Designing a minibinder against Liberibacter SecB

The target was the protein-export protein SecB from Liberibacter.

Target sequence: MEKKQKQAFTILNQYIKDFSFESPNAPHCFFDIQNQQPTIKINVQVNANTISGADFDVILSFDIEAKNNDKVIFRLELAYSGILRILDCPQEHISQILFVECPQLLFPFVRQIISNTIRDGGFPPLVIDTIDFLKLFQQEKSLIKNKEGLMK

Starting binder sequence: QEEKDRFEERQERLFEEADERFAEAGDDEILAYMNFNLEYSGEKRPMRKLRIYLKIGKEYYRAEIEIEFQ

Structure prediction before any mutation:
Amino acid sequence: MEKKQKQAFTILNQYIKDFSFESPNAPHCFFDIQNQQPTIKINVQVNANTISGADFDVILSFDIEAKNNDKVIFRLELAYSGILRILDCPQEHISQILFVECPQLLFPFVRQIISNTIRDGGFPPLVIDTIDFLKLFQQEKSLIKNKEGLMK
Amino acid sequence: QEEKDRFEERQERLFEEADERFAEAGDDEILAYMNFNLEYSGEKRPMRKLRIYLKIGKEYYRAEIEIEFQ
């Protein structure tokens, strides 16, 4: 008798793990942005660790810095976490859950927090472009296997 | 002569921390790590460099590539 397929993981909790926003050159920075749009650099990370047994902590982290002419306009750091329980899942599929499915679920919450925070900081809101985690994972999974075979 | 910026220095530090975590992980631990950078400026297209570490059981590998997005 075929068992009905159920989702391979359950999100037990999601929460802000760490969060900071600063504008160290306010209020003068507001005149700088009227003259020139800042360059915005963003580092994005996914960190996943086993907590215990089938439970994982998946942290989607953003580090954002906006600058004009080497002067900081704002900085934003956000670590947004999901606690997952993964049951009855082949080990090969675990990596897709951790790199793709979980980050995809968490990203909309992160995007909204970032945009709202920057707006409340007195700046035009930053809406980060959609990140296609599946495409990134599929491309990297293929390259990882090839590079592993070529690493000597 | 090249000067490292805050994000390059942070990326290097985070990479070293991930490498240490993976080296210290037990055989029953699953670790995953991915990072990439985005840049928004008027004349630049987003550039992404991916670093992927994955440990499942005793399987362990690392890759780094540069990807340009539309």
């Amino acid at each position: 008798m075929e068992k009905k397929q159920k989702q391979a993981f359950t999100i037990l909790n999601q929460y802000i793990k760490d969060f900071s926003f600063e504008s160290p050159n306010a209020p003068h920075c507001f005149f700088d942005i009227q003259n020139q749009q800042p360059t915005i650099k963003i580092n994005v990370q996914v960190n996943a660790n086993t907590i215990s047994g089938a439970d994982f902590d998946v942290i989607l982290s953003f580090d954002i810095e906006a600058k004009n002419n080497d002067k900081v306009i704002f900085r934003l750091e956000l670590a947004y976490s999901g606690i997952l329980r993964i049951l009855d899942c082949p080990q090969e599929h675990i990596s897709q859950i951790l790199f793709v499915e979980c980050p995809q679920l968490l990203f909309p919450f992160v995007r909204q927090i970032i945009s709202n925070t920057i707006r409340d900081g007195g700046f035009p809101p930053l809406v980060i472009d959609t990140i296609d985690f599946l495409k990134l994972f599929q491309q990297e999974k293929s390259l990882i296997k090839n590079k592993e075979g070529l690493m000597k | 002569q090249e000067e490292k910026d805050r994000f390059e220095e942070r990326q290097e530090r985070l990479f070293e921390e991930a490498d240490e975590r993976f080296a210290e992980a037990g055989d029953d631990e699953i670790l995953a790590y991915m990072n990439f950078n985005l840049e928004y400026s008027g004349e630049k297209r987003p550039m992404r460099k991916l670093r992927i570490y994955l440990k499942i059981g005793k399987e362990y590998y690392r890759a780094e590539i540069e990807i340009e997005f539309q």

All structures and binding outcomes described here were computed, not measured.

1. The first candidate combined N35W, I52R and L54H, and it was predicted to be a much looser binder than the starting design. In the binder, Asn35 had rested against target Gln45, while Ile52 and Leu54 had both met target Phe99. The mutant could not be placed reliably on SecB. Putting polar side chains against that aromatic ring may have been costly, although the effect of the tryptophan could not be separated out. The starting design remained the running best.

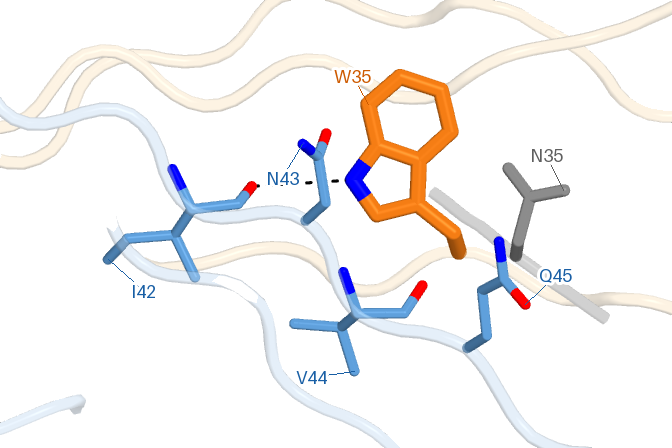
Binder mutation N35W is shown near target Asn43 and Gln45, with the old side chain gray, the new one orange and target residues blue. Each close-up shows one of several predicted models, with close polar atoms joined by dashes; a bond that most other predictions lack is treated as absent in the text.

2. Following L31M, Y40L and L54I, the binder was expected to bind less tightly. Its Leu40 kept the backbone hydrogen bond to target Ile40 but lost the tyrosine's packing and hydrogen bond with target Asp129. Binder Met31 only grazed target Asn49, and binder Ile54 kept target Phe99 while losing Ser95. These losses probably outweighed a new contact between binder Met34 and target Phe133. The mutations were dropped.

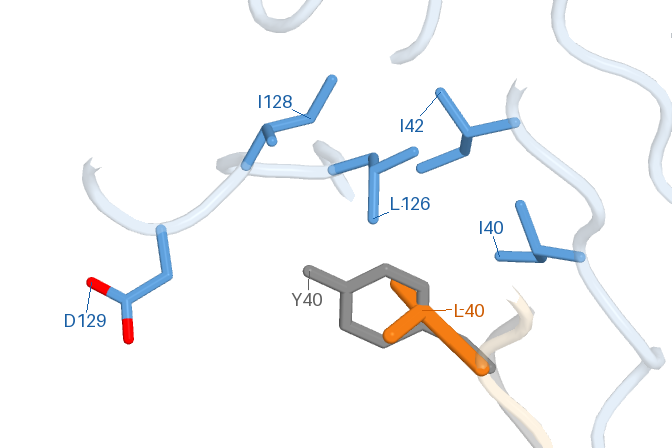
Binder mutation Y40L is shown with target Ile40, Ile42, Leu126 and Asp129.

3. With E64D present, the binder's modelled hold on the target stayed about the same. Position 64, on the binder's third strand, made no lasting contact with SecB as either glutamate or aspartate, so shortening it while keeping its charge presumably mattered little. The running best kept Glu64.

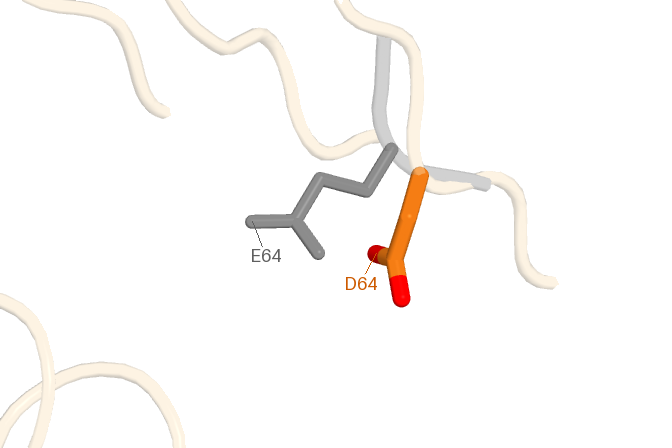
Binder mutation E64D is shown, with no target residue close enough to draw.

4. The mutation under evaluation was Y53R, and the result was a much looser predicted binder than the running best. Tyr53, on the binder's second strand, had only brushed target Phe99, yet the arginine variant had no dependable bound arrangement. So faint a contact did not explain the loss, though the tyrosine may have supported the binder's own fold. Tyr53 stayed.

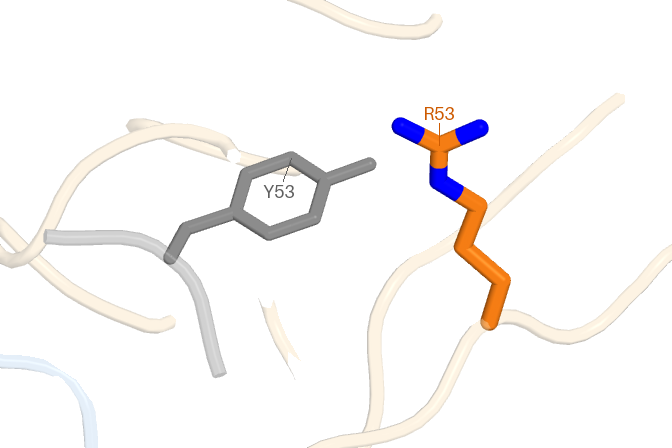
Binder mutation Y53R is laid onto the earlier pose, with no target residue close enough to draw.

5. After Y61R, the binder was predicted to bind more tightly. Tyr61, on its third strand, had lain against target Ile144 and Glu148. Arginine kept the Ile144 contact and formed a salt bridge with target Glu140, while binder Met34 gained target Leu136. A long side chain with a positive tip plausibly suited a helix that offered hydrophobic and acidic groups side by side. This candidate became the running best.

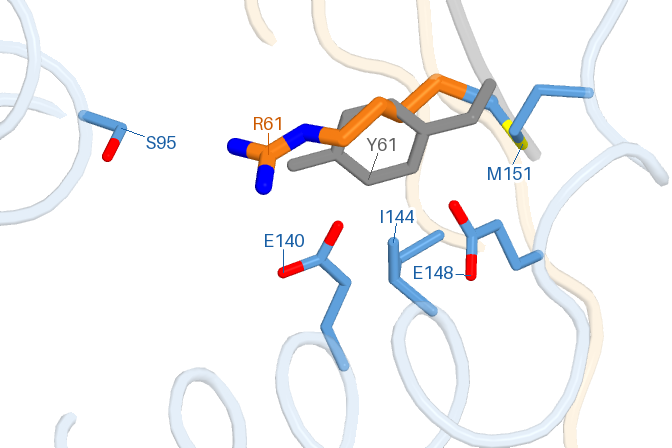
Binder mutation Y61R is shown with target Glu140, Ile144 and Glu148.

6. With R10Y, M34G and R61H in place, the computed hold loosened greatly. Binder Arg10 and Arg61 had formed salt bridges with target Asp63 and Glu140, respectively, and binder Met34 had touched target Phe99 and Leu136. No trustworthy complex emerged for the mutant. Glycine removes side-chain packing and tends to destabilize strands, but the loss of either arginine could also have contributed. None of the mutations was kept.

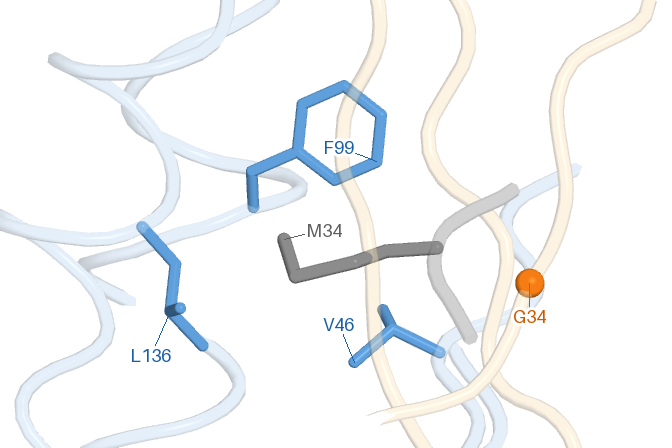
Binder mutation M34G is laid onto the earlier pose beside target Val46, Phe99 and Leu136.

7. This candidate tested N35S, and it was modelled as a looser binder than the running best. On the binder's first strand, serine preserved the asparagine's hydrogen bond to target Asn43 but no longer reached target Gln45. Target Glu77 switched its salt bridge from binder Arg6 to Arg10, and binder Ile65 lost target Gln139. The cost may have come from the shorter side chain or from these wider adjustments. Asn35 was retained.

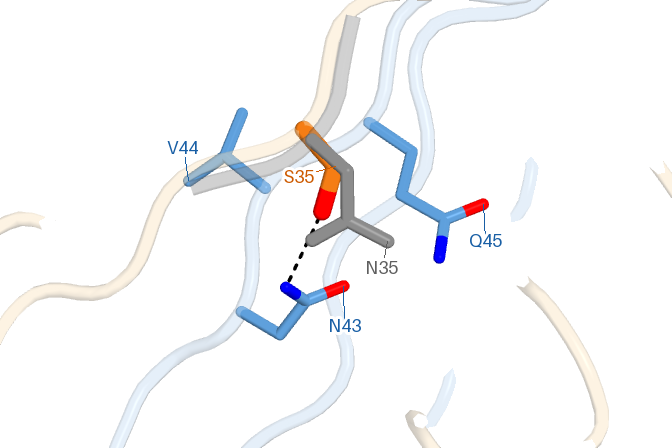
Binder mutation N35S is shown with target Asn43, Val44 and Gln45.

8. Following F36W, the binder was expected to bind more tightly. Its Phe36 had paired with the backbone of target Val44 and set its ring among target Val44, Ile131 and Leu136. Tryptophan kept all of this, reached target Val46 and Phe133, and added a backbone hydrogen bond to target Asn43. The larger ring probably filled the hydrophobic space between SecB's strand and helix more completely. The mutation was carried forward.

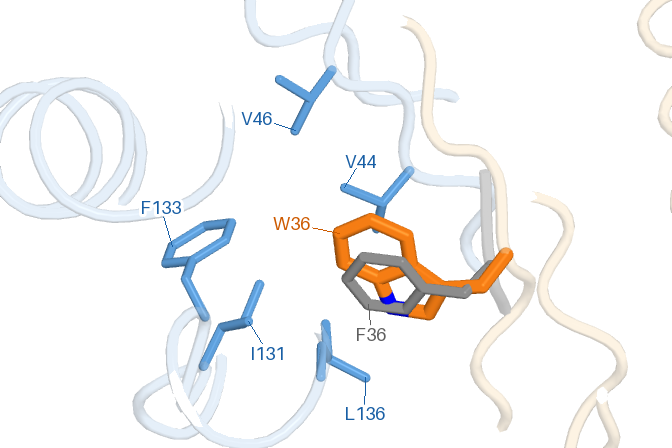
Binder mutation F36W is shown with target Val44, Val46, Ile131, Phe133 and Leu136.

9. Once F7W, A32L and W36F were present, the predicted hold weakened sharply. In the binder's helix, Trp7 kept target Lys41, Asn43 and Glu65 but lost Ile42, Asp63 and Ile64, and nearby binder Asp5 lost its salt bridge to target Lys41. Binder Phe36 gave up the contacts that tryptophan had added, whereas Leu32 gained packing against target Ala48. A poorer fit of the helix was one plausible cause, but no mutation was isolated here. The running best was unchanged.

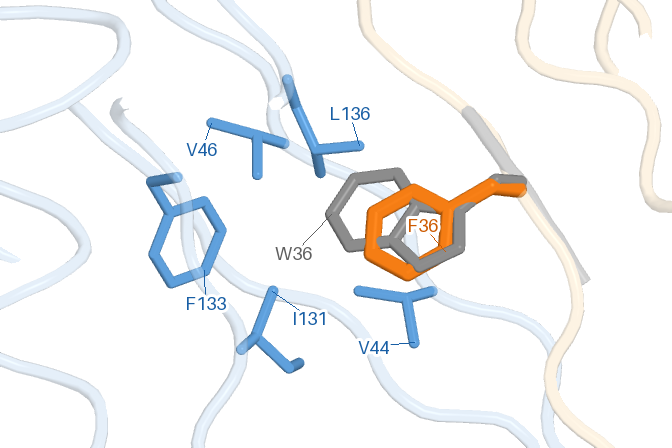
Binder mutation W36F is shown with target Val44, Val46, Ile131, Phe133 and Leu136.

10. Here W36F, L38I and K49L were evaluated, and they gave a tighter predicted binder than the running best. Binder Ile38 kept its backbone pairing and added side-chain contacts with target Ile42 and Ile131. Binder Leu49 met target Leu136 and Gln139, where lysine had made no stable contact. Binder Phe36 lost target Val46 but this time held Phe133, and binder Met47 and Phe69 joined in along the target helix. Broader hydrophobic coverage probably outweighed the smaller ring and some packing lost on the target's strands. All three mutations were carried forward.

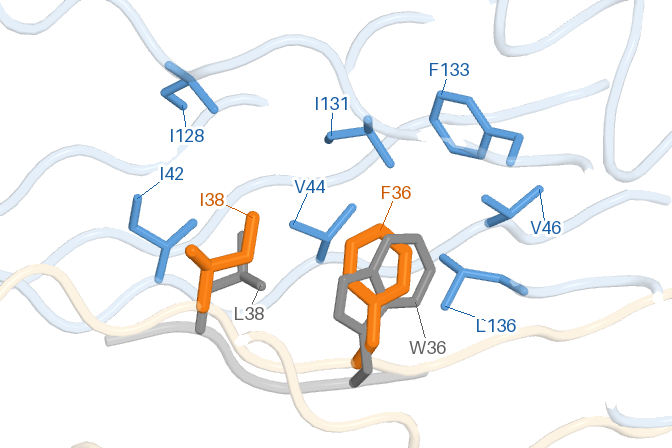
Binder mutations W36F and L38I are shown with target Ile42, Val44, Ile131 and Phe133.

11. After A63I, the binder was predicted to bind much less tightly. Ala63, on its third strand, had only skimmed target Leu143. Isoleucine instead leaned on target Glu140, and binder Glu39 regained contact with target Lys41. These added contacts did not account for so large a decline. The running best kept Ala63.

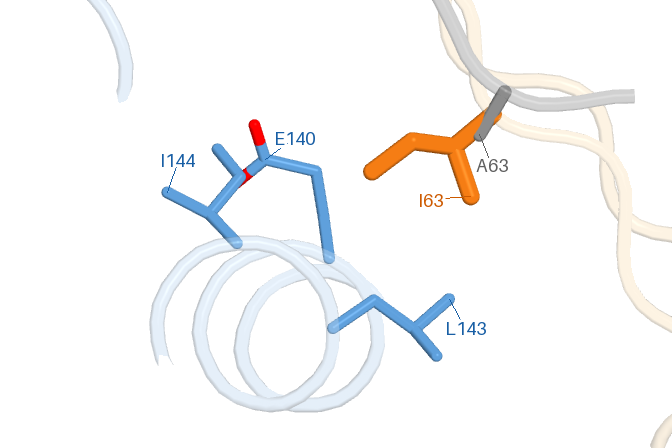
Binder mutation A63I is shown with target Glu140, Leu143 and Ile144.

12. With L14N, A63I and I65F together, the modelled hold tightened. Binder Ile63 now reached both target Glu140 and Leu143. Binder Phe65 spread across target Gln139, Glu140 and Leu143, where isoleucine had met only Leu143, and binder Asn14 touched target Gln45 as leucine had. Since A63I alone had fared badly, its effect apparently depended on its companions, perhaps because Ile63 and Phe65 formed a joint surface against the helix. A role for Asn14 could not be excluded. This candidate became the running best.

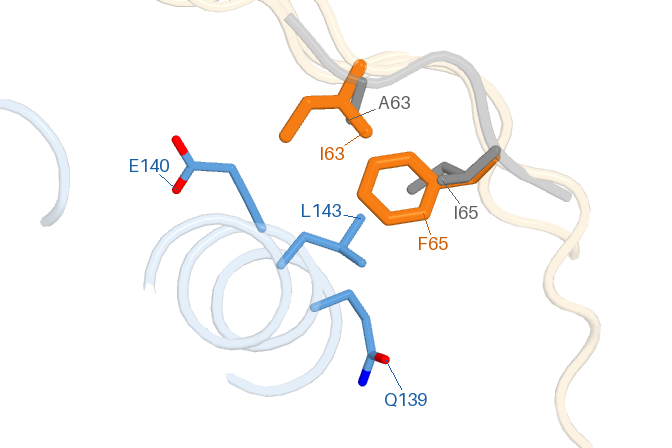
Binder mutations I65F and A63I are shown with target Gln139, Glu140 and Leu143.

13. The next candidate carried R6E, N35S and F65L, and it was computed to be a much looser binder. Binder Arg6 had lain against target Arg75, despite their like charges, and formed a salt bridge with target Glu77; glutamate engaged neither. Binder Leu65 retained only target Leu143, while Ser35 still hydrogen-bonded to target Asn43. The lost bridge and reduced helix coverage may have compounded the cost seen for N35S alone. The set was dropped.

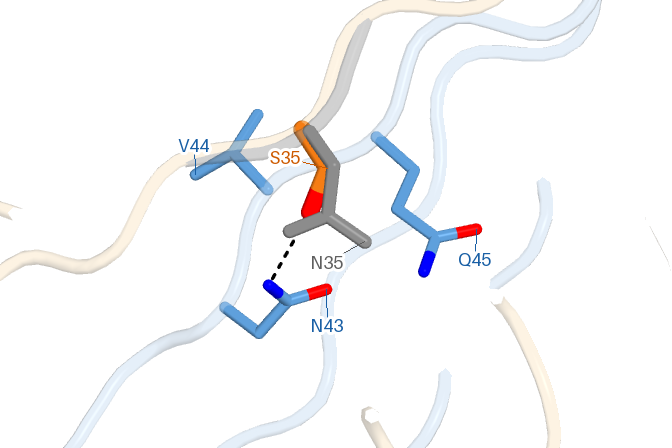
Binder mutation N35S is shown beside target Asn43, Val44 and Gln45.

14. Following F7T, the binder was expected to bind far less tightly. Its Phe7 had covered target Lys41, Ile42 and Asn43, whereas threonine scarcely reached that strand. Farther away, binder Met34 lost target Val46 and Phe137, and binder Phe36 lost target Phe133, though binder Leu31 and Tyr40 gained contacts. The flat ring probably seated the binder's helix on the target sheet and so steadied the wider interface. Phe7 stayed.

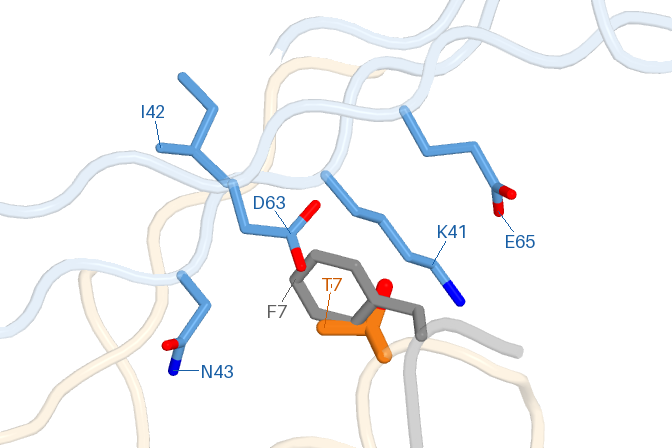
Binder mutation F7T is shown with target Lys41, Ile42 and Asn43.

15. When R6T, R21K and Y53F were present, the predicted hold loosened greatly. Binder Thr6 lost the arginine's contacts with target Arg75 and Glu77. Binder Lys21 lost the hydrogen bond to target Asn47 and only grazed Asn49, while binder Phe53 stayed at the fringe of target Phe99. New salt bridges from binder Glu8 and Arg10 to target Lys41 and Glu65 apparently did not compensate. Either missing arginine, or the missing tyrosine hydroxyl, could have mattered. None of the mutations was kept.

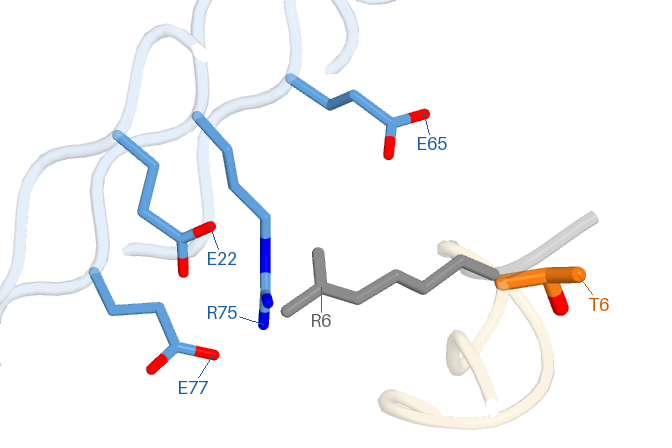
Binder mutation R6T is shown with target Glu65, Arg75 and Glu77.

16. The mutation evaluated was A32M, and it produced a much looser predicted binder than the running best. Binder Ala32 had paired with the backbone of target Ala48 and tucked its methyl group against target Leu98 and Phe99. With methionine, the binder shifted, placing that residue by target Leu136, Gln139 and Glu140, and binder Leu54 lost target Ser95 and Phe99. The original site probably could not accommodate so long a side chain. Ala32 was retained.

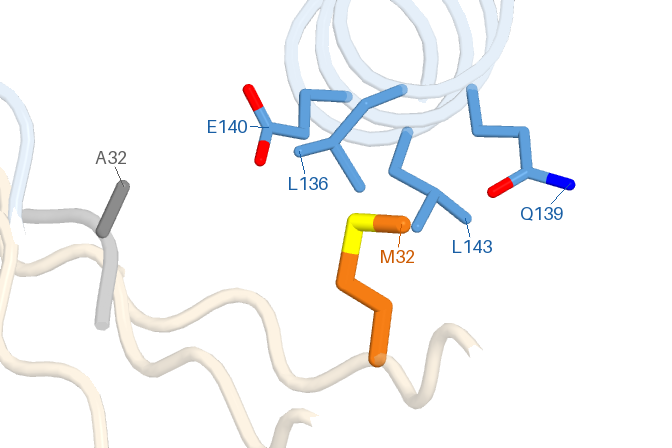
Binder mutation A32M is shown near target Leu136, Gln139 and Glu140, with the old binder laid onto the new pose.

The best design overall was candidate 12, which differed from the start by L14N, L38I, K49L, Y61R, A63I and I65F. It was predicted to bind far more tightly than the starting design, and its interface was modelled with confidence.

Final binder sequence: QEEKDRFEERQERNFEEADERFAEAGDDEILAYMNFNIEYSGEKRPMRLLRIYLKIGKEYRRIEFEIEFQ

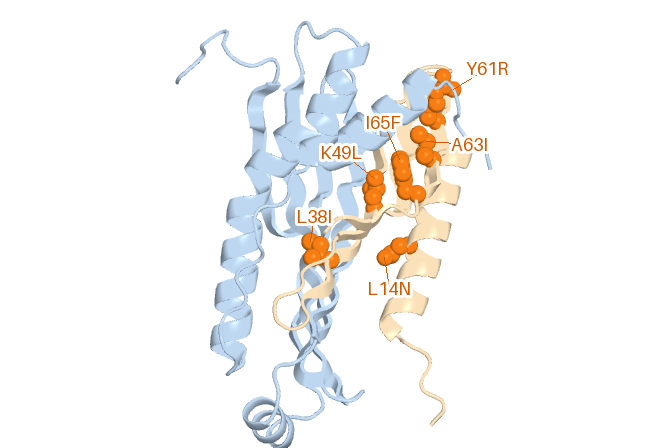
The final complex is shown with the target pale blue, the binder pale orange and side chains that differ from the start as orange spheres.

The predictions favored a binder whose first strand, from Ile30 to Tyr40, paired backbone to backbone with target residues Thr50 to Ile40. Its alternating side chains met a hydrophobic surface that included target Phe99, Ile131 and Leu136. The preferred binder residues there were a small alanine at 32, methionine at 34, an aromatic ring at 36 and tyrosine at 40. Tryptophan beat phenylalanine at 36 as a single mutation, but was never tried alongside Ile38 and Leu49.

On either side of that strand, the predictions favored further coverage. The binder's helix presented Phe7 to the target sheet, with Arg6 and Arg10 facing the acidic patch of target Asp63 and Glu77. Binder Ile52 and Leu54 covered target Phe99, and binder Leu49, Ile63 and Phe65 lay along the target helix from Leu136 to Leu143, although these last three helped only within combined mutations. Arginine at binder position 61 helped by itself, even though its salt bridge was absent from the final model.

The predictions disfavored methionine at binder position 32, threonine at 7, serine at 35, arginine at 53, and isoleucine at 63 without its companion mutations. Combinations that put polar residues against target Phe99, removed the side chain of binder Met34 or replaced the binder's interface arginines also fared badly, though the blame within each remained uncertain.